The target is the flagellar protein FlgN from Bacilli.

Target sequence: MSIQPILASLDSLEKLHRSLLRLANDKTKLIKEGDMIGLDQMLKDEQAHLAAIVQMDKQRQLAVVQYLTDQGRTVTGEPTVADLLDAAPEAEKQQLAEARDRLLHAIHDLKWQNDLNQKLTYQSLQFVNLSLDMVRPRPESMNYSKTEIEGSQKSKDIPTFDTNA

Starting nanobody, numbered sequentially like the target: QVQLQESGGGSVQAGGSLKLSCAASGRLSDDSLIGWFRQAPGQDREFVATIFYNGQALYADSVKGRFTISRDNAKNTGYLQMNSLKPEDTAVYYCAAIDLSYASSYSPPAYWGQGTQVTVSS

A model of the two together, with the target as the first chain:
Amino acid sequence: MSIQPILASLDSLEKLHRSLLRLANDKTKLIKEGDMIGLDQMLKDEQAHLAAIVQMDKQRQLAVVQYLTDQGRTVTGEPTVADLLDAAPEAEKQQLAEARDRLLHAIHDLKWQNDLNQKLTYQSLQFVNLSLDMVRPRPESMNYSKTEIEGSQKSKDIPTFDTNA
Amino acid sequence: QVQLQESGGGSVQAGGSLKLSCAASGRLSDDSLIGWFRQAPGQDREFVATIFYNGQALYADSVKGRFTISRDNAKNTGYLQMNSLKPEDTAVYYCAAIDLSYASSYSPPAYWGQGTQVTVSS
């Protein structure tokens, strides 16, 4: 009954978000220069990263369910980070909290850069919404809007680029 | 720089099987993923499956139970075994790899193959 699979998935998610941040920083330059060939390649790379993040988040969820089940807890629905922290011994809580905080910082940095790029091109922030789901309390009763994040943002200040990744 | 080459595509009748291969020209580290995506004409590219270096795999719901992804790390090759194929599986299949051990601009953030056609007839 180890938290290591959970910590490994959180570390991988952090790396994927940091890699996306590097892509997002490079994308700002490509958008300003109108480099459509470079932008097209970067959007493909972003798609690969987003798929990996979605998959790794599902692996994290499965690892959390397995951990809570091994602890004798009944798991209904999608467990939250709060459920995990409530179940874990104090030393494991520290490691889990530190991994969560590193991932949150990576997500926050990426969101900031993507907001800039979104003003230059219209693009949904699917991975930001997914990442917030990882840290929110008990989702059973939670109301959130993936539609609002995914594509309800319409910026009339970014008319010149269209991403097709 | 790593290059990816897909093989194993082709035509098959519904219910048939195909096995795709994705050979990398260089070593992928122990912090690497291999994935498969597909794109039918006029549709967005869609995730199919991915596998981490340690063998952990995940699948899109539409292929779960029918497709199996695997990798041979010694050969730097990923595989996609596709069983019980349906006409809606018809697409160009693309291999991709991400190696998180490379943090510099010397390597692209992801590597992509050129694609292999899979056609499933009724």

All structures and binding effects described here came from prediction, not from experiments at the bench.

The first step changed the binder's glutamine 56 to asparagine and proline 109 to glutamate, and predicted binding was greatly weakened relative to the starting design. Gln56, in CDR2, had only grazed the target's Gln55 and Gln59, while Pro109, in CDR3, had rested against its Leu23. A charge beside that leucine may have been costly, but the variant had no reliable pose to inspect.

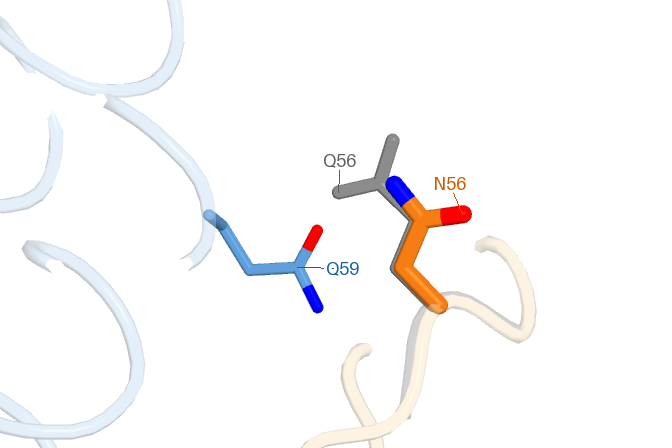
Glutamine 56 to asparagine, overlaid on the earlier pose near target Gln59, with the old side chain gray, the new one orange and target residues blue. Throughout, dashed lines are the polar contacts of just the one model drawn; the text follows the consensus of the predictions, so the two can differ.

Changing aspartate 31 to glutamate and glutamine 56 to arginine hurt predicted binding badly. Asp31, in CDR1, had formed a salt bridge with the target's Lys15. Glutamate preserved the charge with a longer reach, yet the pair yielded no trustworthy pose, leaving the cause open.

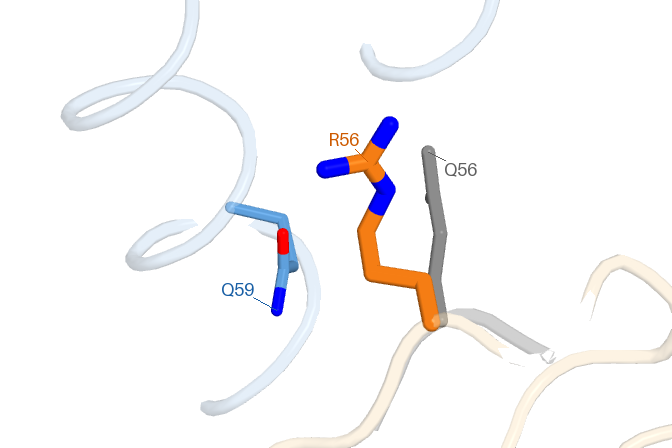
Glutamine 56 to arginine, overlaid on the earlier pose near target Gln59.

With phenylalanine 52 changed to tyrosine and alanine 110 to arginine, modelled recognition of the target deteriorated sharply. Phe52, in CDR2, had packed against the target's Met56, and Ala110, in CDR3, against its Asp45. Arginine might have paired with that aspartate, but no convincing complex emerged, perhaps because the added bulk did not fit.

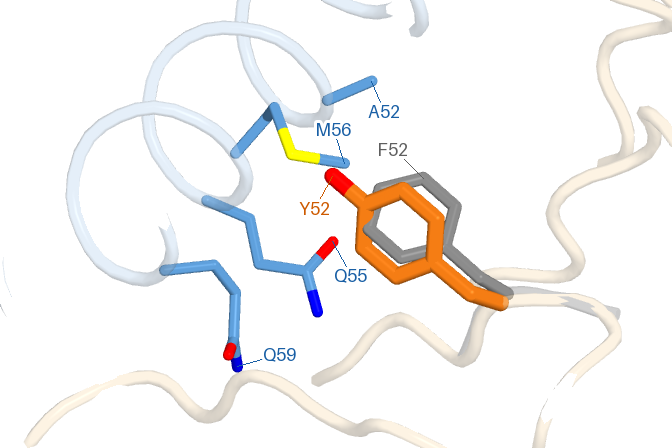
Phenylalanine 52 to tyrosine, overlaid on the earlier pose among target Ala52, Gln55, Met56 and Gln59.

Phenylalanine 52 to histidine with serine 104 to threonine made the binder more potent in the prediction, and this became the running best. His52 touched the target's Gln59 as well as Met56, so a smaller, polar ring may have suited this partly polar patch. In CDR3, Ser104 had brushed the target's Arg22, whereas Thr104 made no steady contact.

The binder also shifted, its Asn54 and Leu58 gaining hydrogen bonds to the target's Gln59 and Gln55, respectively, the latter involving backbone. It gave up the Asp31 salt bridge and packing against the target's Lys15 and Leu23. Neither mutation could be credited alone.

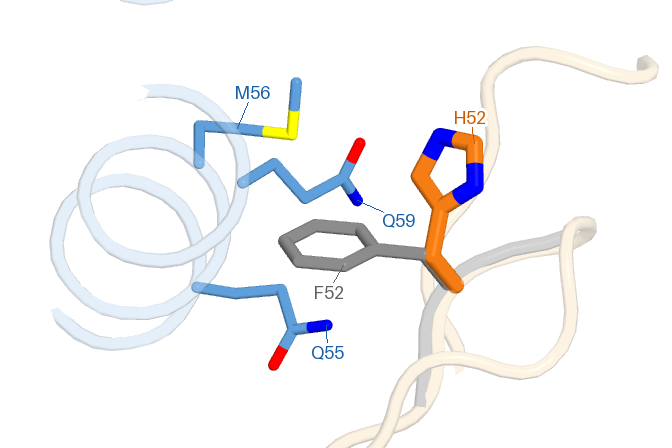
Phenylalanine 52 to histidine beside target Gln55, Met56 and Gln59, with the old binder overlaid on the new pose.

I'd call the next step, aspartate 31 to asparagine with tyrosine 106 to phenylalanine, a heavy loser for predicted binding. Asp31 by then barely reached the target's Ser12, and Tyr106, in CDR3, only skimmed its Arg18, Ser19 and Arg22. Such faint contacts did not explain why no dependable pose remained.

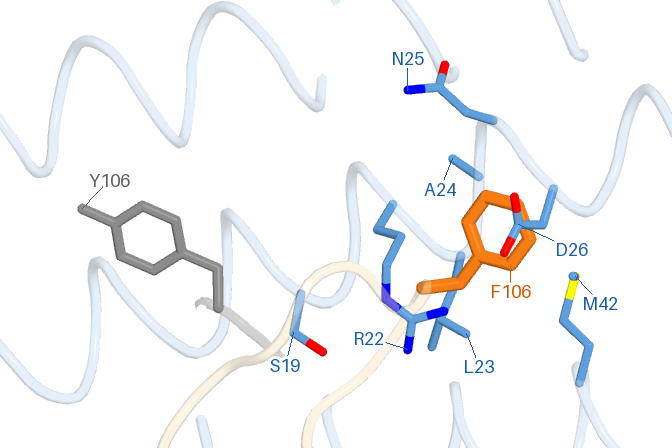
Tyrosine 106 to phenylalanine, overlaid on the earlier pose near target Ser19, Arg22, Leu23 and their neighbours.

With histidine 52 to phenylalanine and serine 107 to aspartate, the modelled interaction was strongly disfavoured. Phe52 kept histidine's partners, and CDR3 position 107 went from a glancing touch to a salt bridge with the target's Arg22. However, the binder moved, losing framework packing from Phe37 to the target's Ala51 and from Arg45 to its Gln47, along with the Leu58 hydrogen bond. The new charge pair apparently could not compensate.

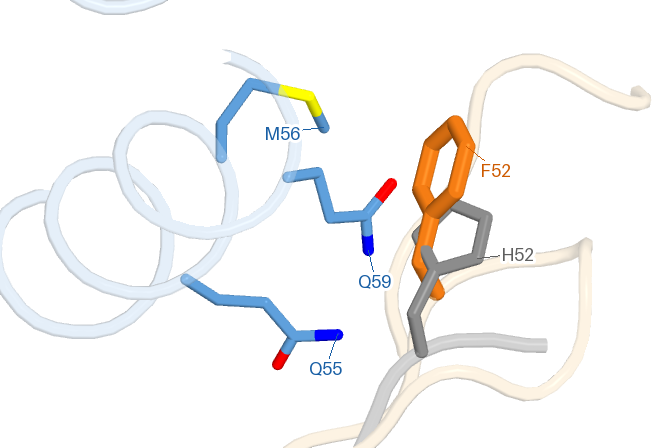
Histidine 52 to phenylalanine beside target Gln55, Met56 and Gln59.

For serine 107 to alanine with alanine 110 to proline, the predicted binding call was essentially unchanged, and the running best stayed. Ala107 packed against the target's Leu16 and made backbone hydrogen bonds with its Lys15 and Ser19. Pro110 extended alanine's contact with target Asp45 to Ala48 and His49. These gains may have been offset as the binder's Ile98 left His49 and its Leu58 lost the bond to Gln55.

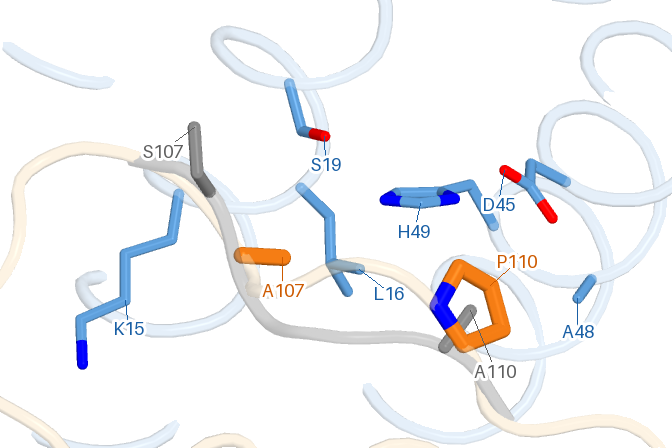
Serine 107 to alanine and alanine 110 to proline near target Lys15, Leu16, Ser19, Asp45, Ala48 and His49, with the old binder overlaid.

Changing asparagine 54 to glycine and alanine 57 to lysine, both in CDR2, was about neutral for predicted binding and was not kept. The pose shifted, and glycine lost the hydrogen bond to the target's Gln59, suggesting that bond was dispensable. Lys57, like alanine, scarcely reached the target's Gln55.

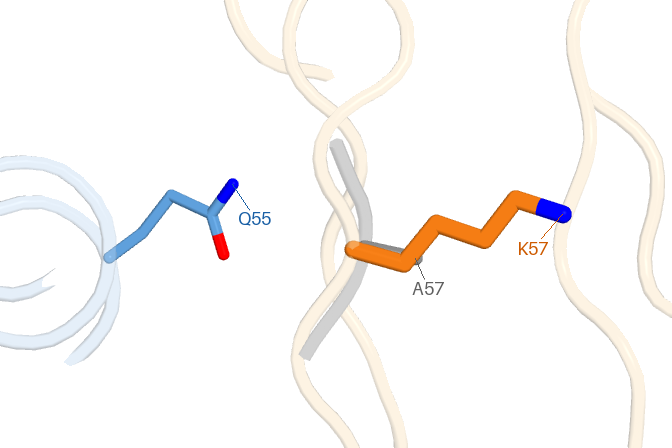
Alanine 57 to lysine near target Gln55, with the old binder overlaid.

When histidine 52 went to leucine and isoleucine 98 to glutamine, computed recognition deteriorated severely, leaving no credible pose. The first mutation removed the ring lying against the target's Met56 and Gln59. The second put an amide where CDR3 had offered a hydrophobic surface to the target's His49. Either could have been responsible.

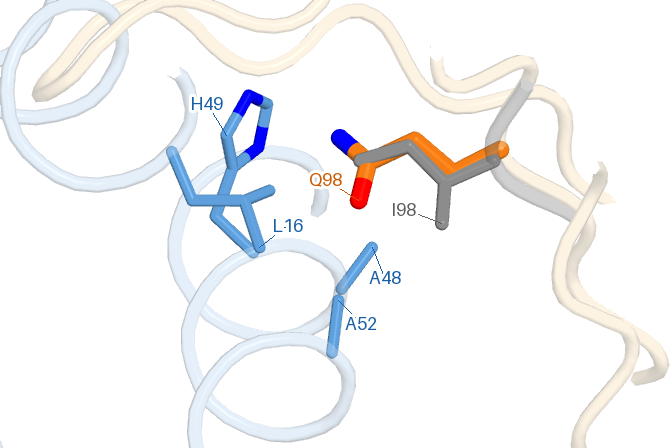
Isoleucine 98 to glutamine, overlaid on the earlier pose among target Leu16, Ala48, His49 and Ala52.

Histidine 52 to phenylalanine with tyrosine 106 to glycine left the binder predicted to be less potent than the running best. Phe52 now hardly touched the target's Met56 and Gln59, and Gly106 only grazed its Arg22. The shifted binder recovered the Asp31 salt bridge and gained other contacts at the target's Lys15 and Arg22. It lost Leu33's packing on target Gln55 and the Asn54 and Leu58 hydrogen bonds, seemingly a poor trade.

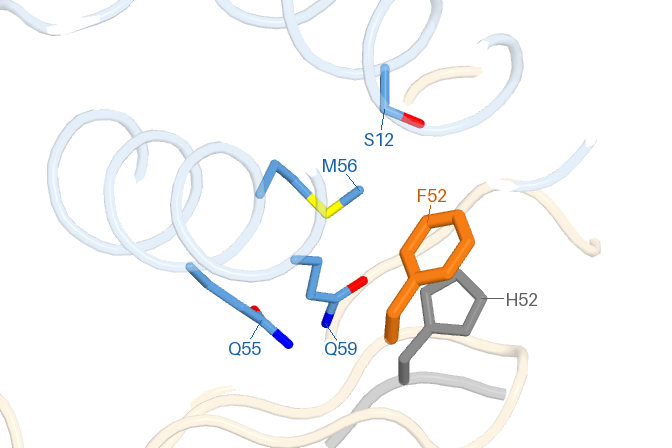
Histidine 52 to phenylalanine with target Ser12, Gln55, Met56 and Gln59.

I'd call isoleucine 98 to histidine with serine 107 to asparagine a major loser in the model. His98 hydrogen-bonded to the target's His49 and added packing against its Ala48 and Ala52. Asn107, where serine had barely made contact, bonded to target Ser19 and leaned on Arg22. These richer contacts did not explain the result, though burying a polar group at 98 may have carried a cost, as it may have with glutamine.

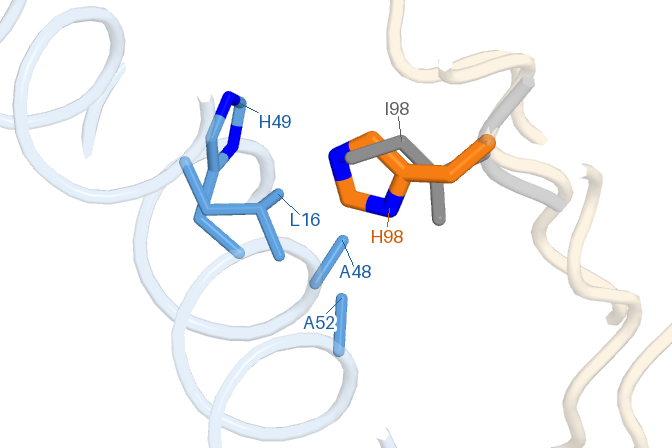
Isoleucine 98 to histidine among target Leu16, Ala48, His49 and Ala52.

Under the variant taking serine 107 to aspartate and proline 108 to glycine, the predicted interaction was largely unaffected, so the running best stood. Pro108's packing against the target's Ser19 vanished, and neither new residue held a steady contact. As the pose moved, the binder's Leu100 picked up target Ser12 and Lys15, perhaps balancing that loss and the loss of the Leu58 hydrogen bond. Asp107 was thus tolerable in this setting, without its salt bridge.

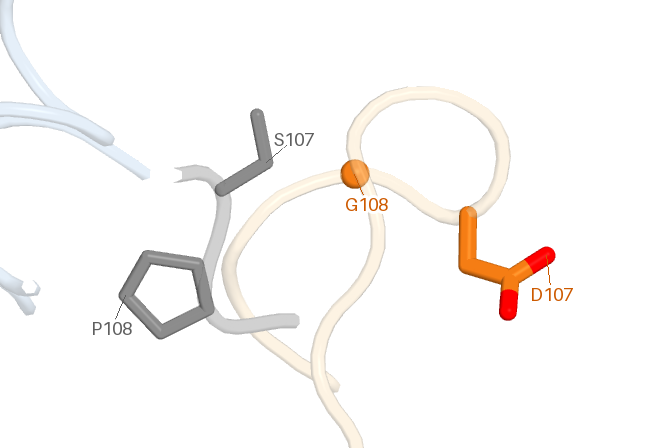
Proline 108 to glycine and serine 107 to aspartate, with the old binder overlaid and no target residue close enough to draw.

For leucine 33 to isoleucine with alanine 103 to valine, the predicted binding call was improved, giving a new running best. Ile33, in CDR1, retained leucine's packing on the target's Ala52 and Gln55 and added Met56. Val103, in CDR3, stayed against target Lys15 and gained backbone hydrogen bonds with Ser19 and Arg22. The binder resettled, bringing Thr104 onto target Lys15 and Pro109 onto Asp45, while the Leu58 hydrogen bond went. The β-branched side chains may have fitted the helical surface more snugly, though their contributions were not separated.

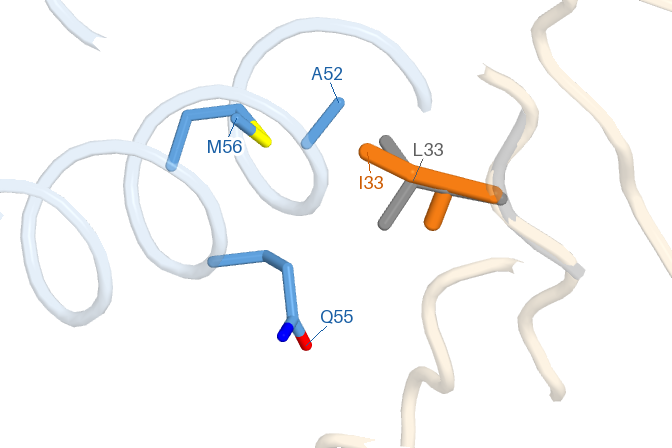
Leucine 33 to isoleucine against target Ala52, Gln55 and Met56, with the old binder overlaid.

Changing histidine 52 to arginine and threonine 104 to serine hurt predicted binding. His52 had been touching only the target's Gln59, whereas arginine also spread over Gln55 and Met56. It may have crowded its neighbours, since the binder's Ile33 lost Gln55 and its Leu100 lost Met56. Ser104 also gave up threonine's packing on target Lys15 and backbone hydrogen bond with Arg22.

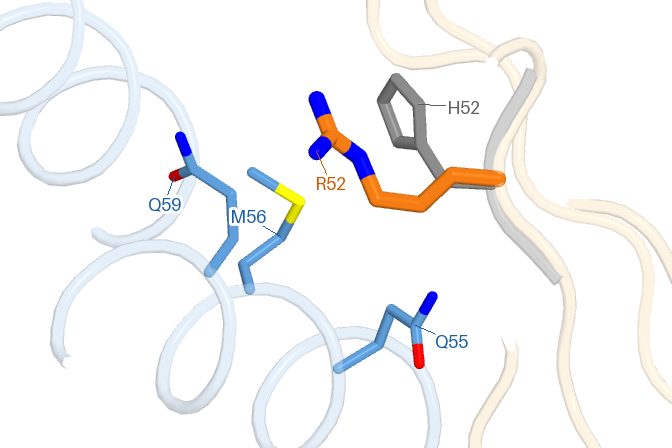
Histidine 52 to arginine beside target Gln55, Met56 and Gln59.

With asparagine 54 to serine and leucine 58 to glutamate, modelled recognition continued much as before, and the pair was not kept. Position 54 barely met the target's Gln59 either way. Glu58 kept leucine's contact with target Gln55 and exchanged Val54 for Lys58, though without forming a salt bridge. This part of CDR2 appeared tolerant.

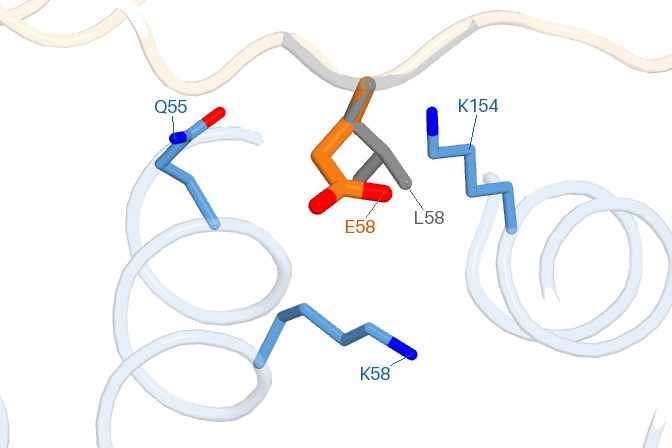
Leucine 58 to glutamate near target Gln55, Lys58 and Lys154, with the old binder overlaid.

The best design overall carried Ile33, His52, Val103 and Thr104, and was predicted to bind far better than the start, with a confidently modelled interface.

Final sequence: QVQLQESGGGSVQAGGSLKLSCAASGRLSDDSIIGWFRQAPGQDREFVATIHYNGQALYADSVKGRFTISRDNAKNTGYLQMNSLKPEDTAVYYCAAIDLSYVTSYSPPAYWGQGTQVTVSS

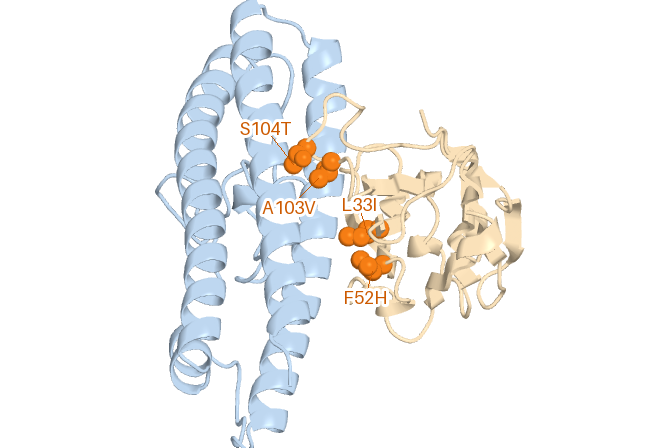
The final complex, with the target pale blue, the binder pale orange and side chains differing from the start as orange spheres.

Taken together, the predictions favoured broad, close packing on FlgN's helices. The binder's framework residues Phe37, Phe47 and Trp112 supplied aromatic cover across the target's Lys44, Gln47, Ala48 and Ala51, with hydrogen bonds from Arg45 to target Gln47 and Trp112 to target Asp45. Aliphatic side chains at binder positions 33, 98 and 100 suited the target's Leu16, His49, Ala52 and Met56, and Pro109 covered its Leu23. The binder's polar Thr50, His52 and Gln56 met the target's Gln55 and Gln59, while compact, branched residues at 103 and 104 lay against its Lys15 and made backbone hydrogen bonds with Arg22.

Binder positions 54, 57 and 58 looked forgiving. The predictions argued against replacing His52, making position 98 polar, or adding charge at 109 or 110, although every such mutation came paired with another. They also gave little reason to chase salt bridges to the target's Lys15 or Arg22 at the expense of the surrounding packing.